The surface this binder covers is a patch on two helices of a DUF2790 domain-containing protein from Pseudomonas. Greasy side chains (leucine, valine, methionine) and tyrosine make up much of it, with serine, asparagine, glutamine, histidine and glutamate mixed in. The binder is a 90-residue minibinder whose second and third helices lie against that patch. Every structure and every outcome below was computed, not measured in a lab, so whether any of these designs really binds is unknown.

Target sequence: MRYALIAMAFALSGATQAANLKLNGEYGCEDQGTQQSRHVLMQNIVSDNPHYVAQRAEMRESLVNLSTYMCKPLTGEFKVMKRQGVYTQVKTGAGPMWVTE
Starting binder sequence: DKKKKEILKKIKKIMEKNEKKVIKKVKKEKDPEKAFELVEEFFFEMMLEIAKIVKEGKGLSDEEKREAFKELHNLLRETVQELVKIIENQ

The predicted pose of the binder on its target:
Amino acid sequence: MRYALIAMAFALSGATQAANLKLNGEYGCEDQGTQQSRHVLMQNIVSDNPHYVAQRAEMRESLVNLSTYMCKPLTGEFKVMKRQGVYTQVKTGAGPMWVTE
Amino acid sequence: DKKKKEILKKIKKIMEKNEKKVIKKVKKEKDPEKAFELVEEFFFEMMLEIAKIVKEGKGLSDEEKREAFKELHNLLRETVQELVKIIENQ
């Protein structure tokens, strides 16, 4: 089974740890689901799978549109609220946001 | 607002049509890995359709575009979750 699609379909439980995370332009999204969709696109952009190689330019365009309309770039140091798999929720001035580490 | 609803309706119809097609393909596919590939292709193709809000919604405010994008993306995620459940029940 493909891991990225399964992760998108099922939320993973994570532990909360007190920490700060330094970010340098990573996109934070209010919904973890949005970050899951970004993760699927990012994984497929770097994939050698023949189904996706021909569509990389379109995948990058979709990733840019999703990130621009649903997310914000985060720069600075942010308090970690929780982690679930590859996703980390941080506290921002605009509220909690999910990033992919 | 009326233009936003028209764009949403158009894209939702495209998503419904393509969902019906992918359901048929998934139900015929005996290899679960290939079935998941079909769902992933559907997801990607629908993300491209949703992104057309940017081009077709030039008369919409940025907030209206963001709302429409969010609504369609949420619907797409729900649809993908249902498709994954179909594969898992086979």

In the starting model, the binder's helix 2 placed Phe43, Phe44 and Met47 against the target's greasy residues, while Glu40 and Glu41 hydrogen-bonded to the target's Asn44 and His51. On helix 3, Arg66, Phe69, His73 and Arg77 made most of the contacts. Each round altered the incumbent, the best design so far, and a variant replaced it only if it was predicted to bind better.

Round one tested Glu37Pro/Phe43His. When the pair was introduced into the incumbent, predicted binding weakened. Both positions are on helix 2. Glu37 had no steady contact with the target, whereas Phe43 packed on the target's Met8, Ser37 and Val40. The variant gave no reliable model of the complex, so its new contacts can't be read. Histidine is more polar than phenylalanine, which may have suited that greasy spot poorly. The starting design remained the incumbent.

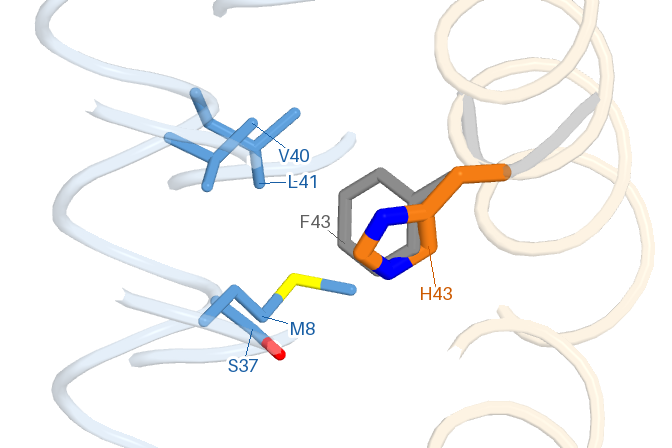
Phe43His in close-up, with the old side chain in gray, the new one in orange and the target's Met8, Ser37, Val40 and Leu41 in blue. Each close-up shows one of several predicted models, with close polar atoms joined by dashes; a bond that most other predictions lack is treated as absent in the text.

Next came Glu37Asp/Val39Ile/Glu40Asp, all on helix 2. The variant's modelled grip on the target was about the same as before. Asp37 only grazed the target's Met1, and Ile39 lost the packing Val39 had on Leu5. Asp40 gave up Glu40's hydrogen bond to Asn44, but packed on Arg2 and hydrogen-bonded to the backbone of Tyr3. Elsewhere, the binder's Glu41 and Arg77 lost hydrogen bonds to His51 and Gln36. Gains and losses may simply have offset each other. The incumbent stayed.

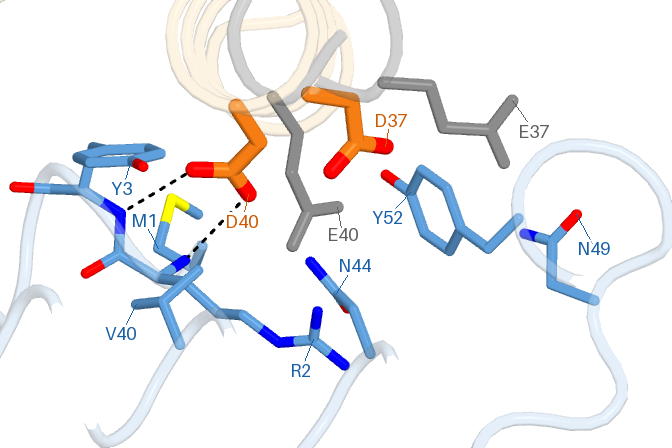
Glu40Asp and Glu37Asp in close-up, with the target's Met1, Arg2, Tyr3, Val40, Asn44, Asn49 and Tyr52.

Round three was Phe36Trp/Ala51Arg/Arg66Phe. Once these were made, the predicted interaction with the target was undermined. Phe36 and Ala51, on helix 2, had only grazed the target's Leu5 and Asn65. Arg66, on helix 3, had done more, packing on Tyr69 and hydrogen-bonding to its backbone. No trustworthy pose emerged, so the cause stays open, though a phenylalanine side chain cannot form the hydrogen bond that Arg66 made. The incumbent was kept.

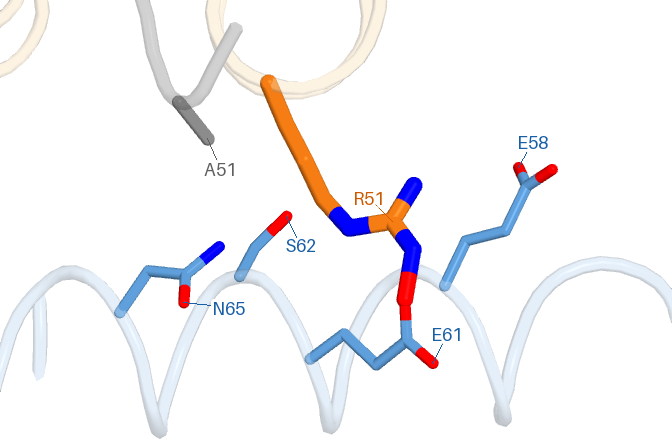
Ala51Arg in close-up, with the target's Glu58, Glu61, Ser62 and Asn65.

The fourth round evaluated Glu40Leu/Ala51Val. This binder was predicted to bind far more strongly than the incumbent. Leu40 traded Glu40's hydrogen bond to Asn44 for packing on the target's Tyr52. Val51 packed on Glu61, Ser62 and Asn65, where Ala51 had barely reached Asn65. Both new side chains are larger or greasier than the surface they replaced, which plausibly helped, but the round doesn't show how to divide the credit. Both mutations were carried forward.

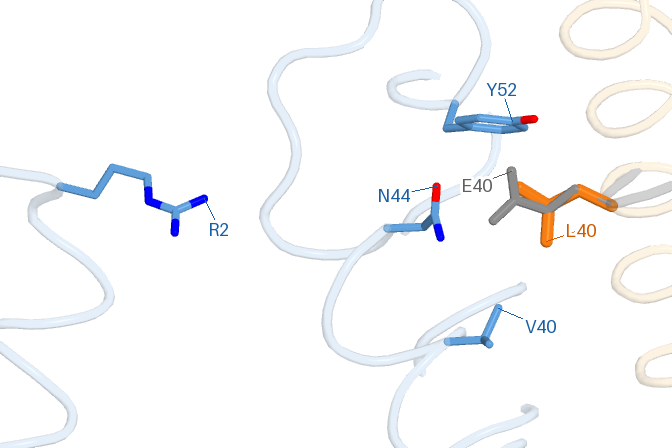
Glu40Leu in close-up, with the target's Arg2, Val40, Asn44 and Tyr52.

Then came Phe43Tyr/Lys55Arg on helix 2. Put simply, the pair made this binder stick to the target far less tightly, by prediction. Tyr43 gained a hydrogen bond to Ser37 and kept packing on Leu41, but lost the packing on Ser37 and Val40. Arg55 preserved Lys55's salt bridge with the target's Glu61. Tyrosine's added polarity may have been unwelcome beside Val40, yet these modest changes don't account for so large a drop. Neither mutation was kept.

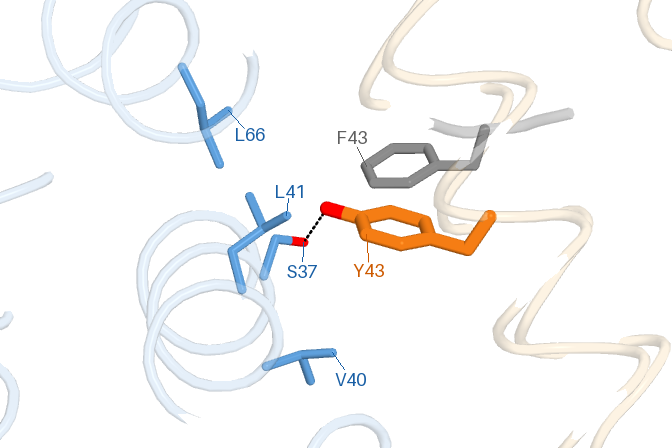
Phe43Tyr in close-up, with the target's Ser37, Val40, Leu41 and Leu66.

It was Phe44Leu/Leu48Ile/Gln90Asn whose consequences came next: predicted binding improved. Leu44 let go of the target's Val40 but still packed on Leu41, Asn44, Tyr52 and Met59. Ile48 kept Leu48's contact with Glu58 and added Gln55. Residue 90, at the chain's end, touched nothing before or after. Nearby, the binder's Arg66 gained a hydrogen bond to the backbone of Thr68, and Arg77 gained one to Ser37. Leucine is smaller than phenylalanine but still greasy, which may be why so much packing survived. All three mutations joined the incumbent.

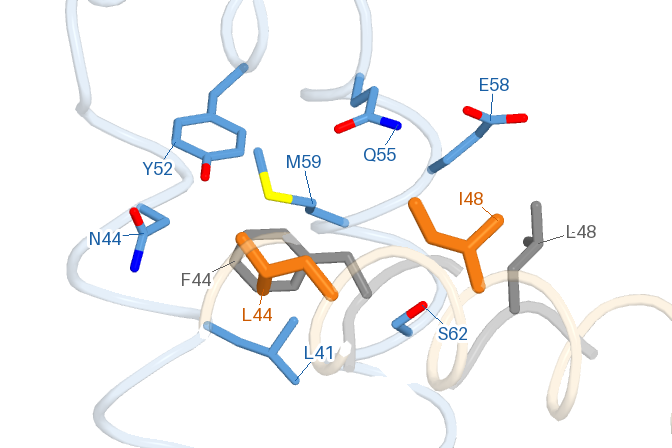
Phe44Leu and Leu48Ile in close-up, with the target's Leu41, Asn44, Tyr52, Gln55, Glu58, Met59 and Ser62.

Round seven introduced Glu41Val/Met47Phe/Arg66Lys into the incumbent, and predicted binding weakened greatly. Phe47 actually broadened its packing, from Leu66 alone to Ser37, Leu41, Ser62 and Leu66. Val41, however, lost Glu41's hydrogen bond to His51 and packed on Tyr52 instead. Lys66 lost Arg66's hydrogen bonds to the backbone of Thr68 and Tyr69, and packed on Met70. The lost polar contacts may have outweighed the added greasy ones. The incumbent was unchanged.

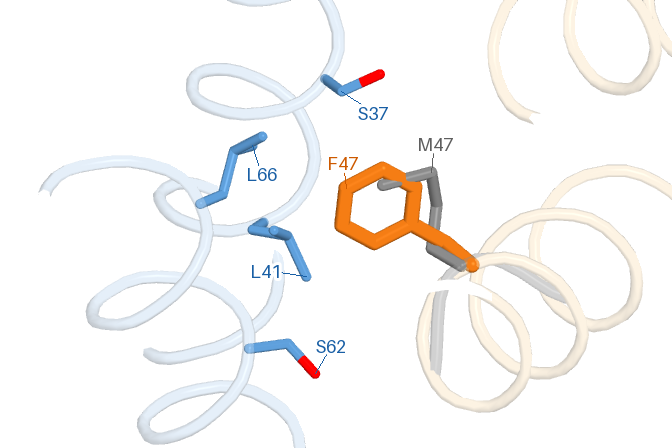
Met47Phe in close-up, with the target's Ser37, Leu41, Ser62 and Leu66.

Ile48Tyr/Lys65Val/His73Trp followed. The variant's predicted grip on the target was far looser than before. Tyr48 lost Gln55 but held Glu58, and Val65 packed on Tyr69 just as Lys65 had. Trp73, on helix 3, kept His73's packing on Thr34, Ser37, Leu66 and Met70, but hydrogen-bonded to Thr34 instead of Ser37. The larger side chains may have crowded the interface, since Leu40 and Leu44 of the binder lost contacts with Asn44 and Leu41. Even so, the contacts only partly explain the size of the fall. The incumbent held.

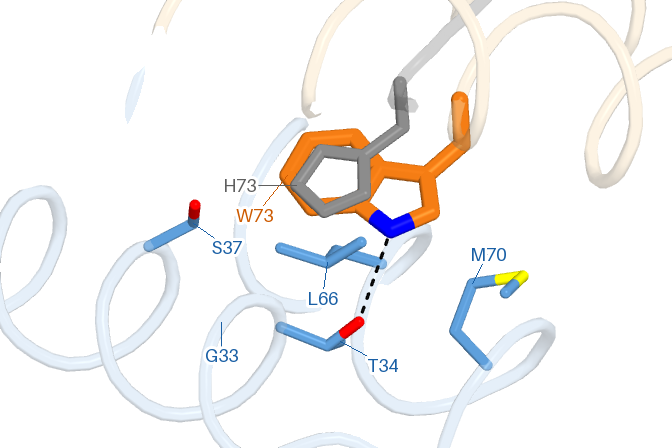
His73Trp in close-up, with the target's Gly33, Thr34, Ser37, Leu66 and Met70.

Round nine made Leu40Arg/Arg66Met/His73Ser, and the modelled interaction with the target was severely undermined. Arg40 packed on the target's Val40, losing Asn44 and Tyr52. Met66 still packed on Tyr69 but without the backbone hydrogen bonds. Ser73 merely brushed Leu66 and Met70, where His73 had packed on four residues and hydrogen-bonded to Ser37. Serine is probably too small to fill that space. The binder's Arg77 did gain a salt bridge with Asp31, at the cost of three hydrogen bonds. None of the mutations was retained.

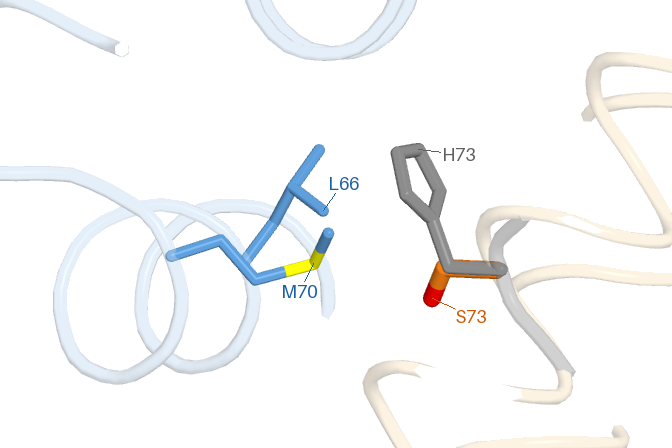
His73Ser in close-up, with the target's Leu66 and Met70.

Leu44His/Glu45Ile/Lys70Leu was evaluated next. This binder was predicted to bind far more weakly than the incumbent. His44 gained a hydrogen bond to the target's Asn44 and kept touching Asn44, Tyr52 and Met59, but lost Leu41. Ile45 dropped the faint contacts Glu45 had with His51 and Gln55, while Leu70 packed on Met70 as Lys70 had. A polar histidine may suit the ground beside Leu41 less well than leucine. The previous best carried on.

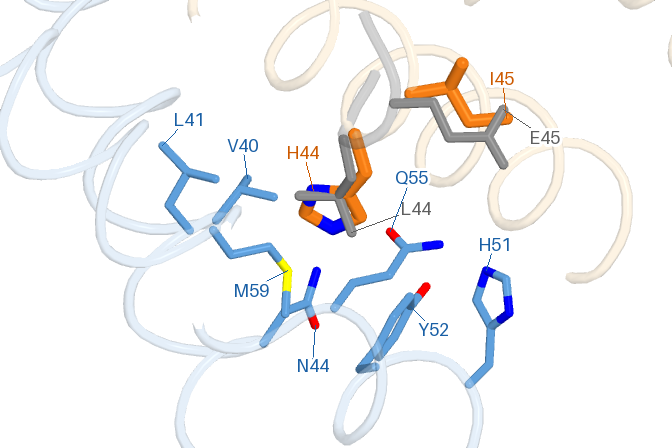
Leu44His and Glu45Ile in close-up, with the target's Val40, Leu41, Asn44, His51, Tyr52, Gln55 and Met59.

Round eleven was Glu41Met/Val51Lys/Arg66Phe. Put simply, these mutations made this binder stick to the target far less tightly in the prediction. They replaced Glu41's contacts with His51, Val51's packing on Glu61, Ser62 and Asn65, and Arg66's hold on Thr68 and Tyr69. The model never settled on a dependable arrangement, so the new contacts are unknown. Losing Arg66's hydrogen bonds is one plausible contributor. The incumbent stood.

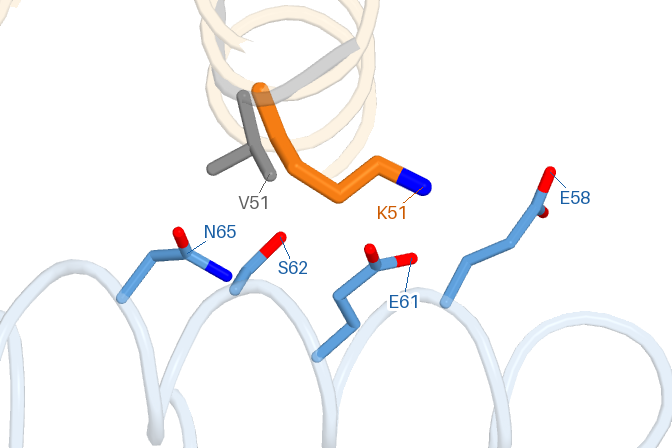
Val51Lys in close-up, with the target's Glu58, Glu61, Ser62 and Asn65.

It was Leu40Tyr/Phe43Met/Arg66His whose consequences came next: predicted binding worsened greatly. The binder also shifted on the target. Tyr40 packed on Arg2, Leu5, Ile6 and Tyr52 and hydrogen-bonded to Asn44. Met43 left Ser37 for Ala9 and Phe10, keeping Val40. His66 packed on Met70, losing Tyr69 and both backbone hydrogen bonds. Met47 and Leu44 also lost their contacts with Leu66 and Leu41. With the whole pose moved, no single swap can be blamed. The incumbent remained.

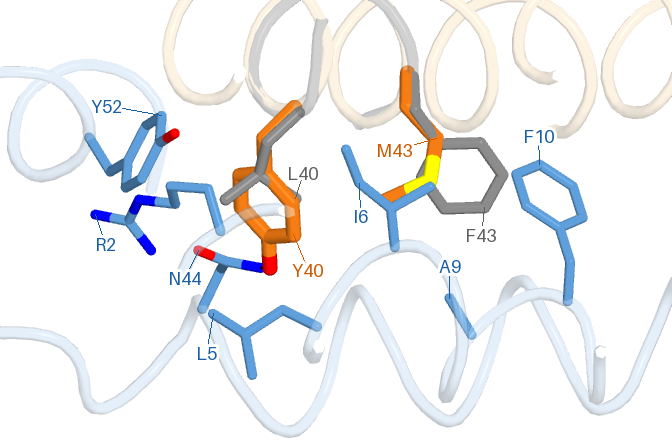
Leu40Tyr and Phe43Met in close-up, with the target's Arg2, Leu5, Ile6, Ala9, Phe10, Asn44 and Tyr52.

Then Leu40Tyr/Glu45Arg/Arg77Glu was introduced into the incumbent, and predicted binding again weakened greatly. Tyr40 packed on Ile6, Val40, Asn44 and Tyr52 and hydrogen-bonded to Asn44, so that position gained contacts. Arg45 had no steady ones. Glu77, on helix 3, only skimmed Gly33 and Gln36, losing Arg77's hydrogen bonds to Gln36, Ser37 and the backbone of Gly33. Its negative charge may also sit badly near the target's acidic Asp31. The incumbent was untouched.

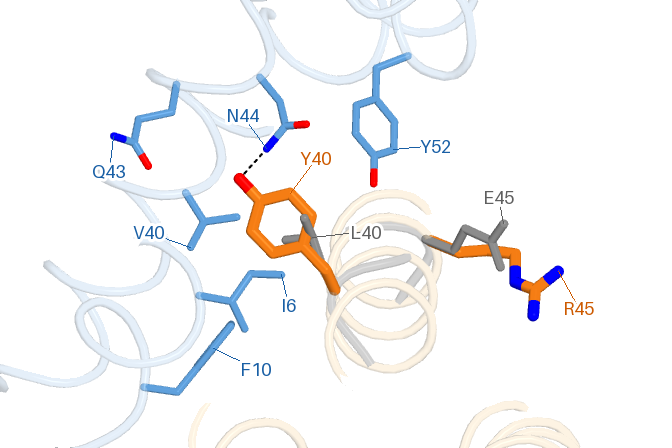
Leu40Tyr and Glu45Arg in close-up, with the target's Ile6, Phe10, Val40, Gln43, Asn44 and Tyr52.

Round fourteen paired Lys55Arg with Arg66Tyr. The variant's predicted grip on the target was much looser than before. Arg55 again kept the salt bridge with Glu61. Tyr66 still packed on Tyr69, but the hydrogen bonds to the backbone of Thr68 and Tyr69 were gone, which may be much of the trouble. Leu44 and Arg77 of the binder also lost contacts with Leu41 and Ser37. Neither mutation was adopted.

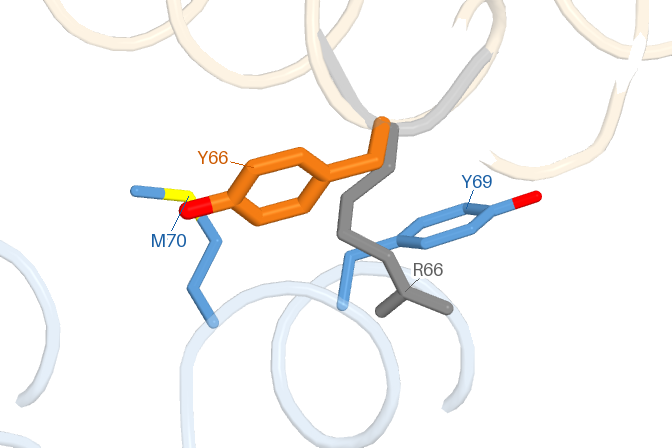
Arg66Tyr in close-up, with the target's Tyr69 and Met70.

Next, His73Tyr/Asn74Tyr/Glu78Ala were made on helix 3, and the predicted interaction with the target was strengthened. Tyr73 kept everything His73 had: packing on Thr34, Ser37, Leu66 and Met70, and the hydrogen bond to Ser37. Tyr74 packed on Met70, which Asn74 had barely met. Residue 78 had no steady contact either way. Arg77 exchanged hydrogen bonds to Gln36 and the backbone of Gly33 for a salt bridge with Asp31 and a hydrogen bond to Thr34. The extra aromatic surface against Met70 probably helped, though the mutations weren't tested apart. All three entered the incumbent.

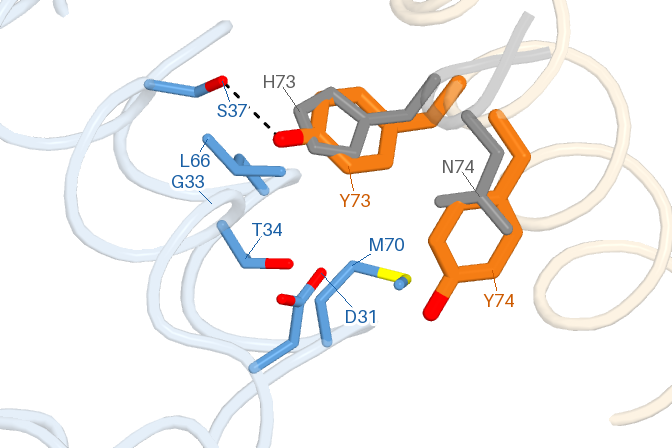
His73Tyr and Asn74Tyr in close-up, with the target's Asp31, Gly33, Thr34, Ser37, Leu66 and Met70.

Round sixteen evaluated Leu40Val/Leu44Arg. This binder was predicted to bind more weakly than the incumbent. Val40 lost the light touch Leu40 had on Tyr52. Arg44 formed hydrogen bonds to Asn44, His51 and Gln55 and still packed on Tyr52 and Met59, but gave up its packing on Leu41. A charged side chain may pay too much to sit on such greasy ground, even with new hydrogen bonds. The incumbent was not replaced.

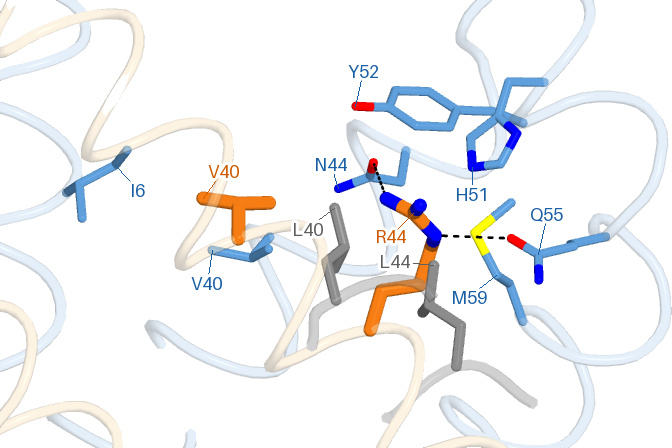
Leu44Arg and Leu40Val in close-up, with the target's Val40, Asn44, His51, Tyr52, Gln55 and Met59, plus Ile6.

The best design overall was therefore the one from round fifteen, predicted to bind far better than the starting binder. It carries Glu40Leu, Phe44Leu, Leu48Ile, Ala51Val, His73Tyr, Asn74Tyr, Glu78Ala and Gln90Asn.

Best binder sequence: DKKKKEILKKIKKIMEKNEKKVIKKVKKEKDPEKAFELVLEFFLEMMIEIVKIVKEGKGLSDEEKREAFKELYYLLRATVQELVKIIENN

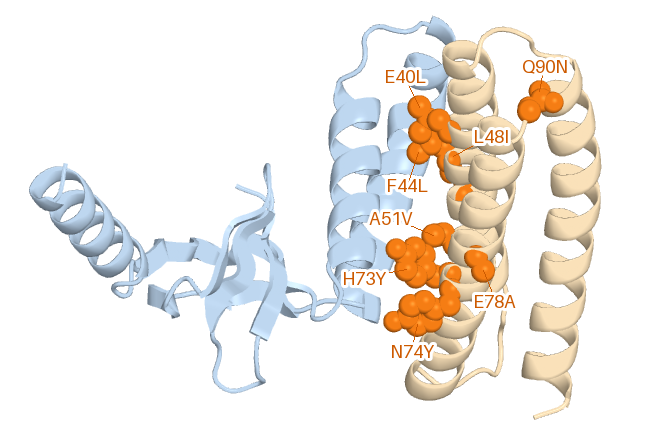
The whole complex, with the target in pale blue, the binder in pale orange and the side chains that differ from the start as orange spheres.

What does this target want from a binder? The predictions favor a greasy strip on helix 2: Phe43, Leu44, Met47, Ile48 and Val51, facing target residues from Ser37 to Leu66. Histidine or arginine at 44, and arginine or lysine at 51, appeared only in weaker variants. So did every replacement of Phe43, whether histidine, tyrosine or methionine. Leucine at 40 arrived with a large gain, but its contacts ended up light, so its own share is uncertain.

On helix 3, the predictions favor keeping Arg66, which reaches the backbone of the target's Tyr69. Lysine, methionine, histidine, tyrosine and phenylalanine there all coincided with losses, though always alongside other mutations. Position 73 seems to want a ring that can both pack and hydrogen-bond, and tyrosine did well there. Serine and tryptophan did not, again in company. Tyr74 adds cover over Met70, while Phe69, never varied, packs on Asn65, Leu66, Tyr69 and Met70.

Charge matters at the edges: Lys55 pairs with the target's Glu61 and Arg77 with Asp31, so positive side chains look sensible at both. The things to avoid, as far as these predictions go, are charge in the middle of the greasy strip, a negative residue at 77, and trading away Arg66 for more packing.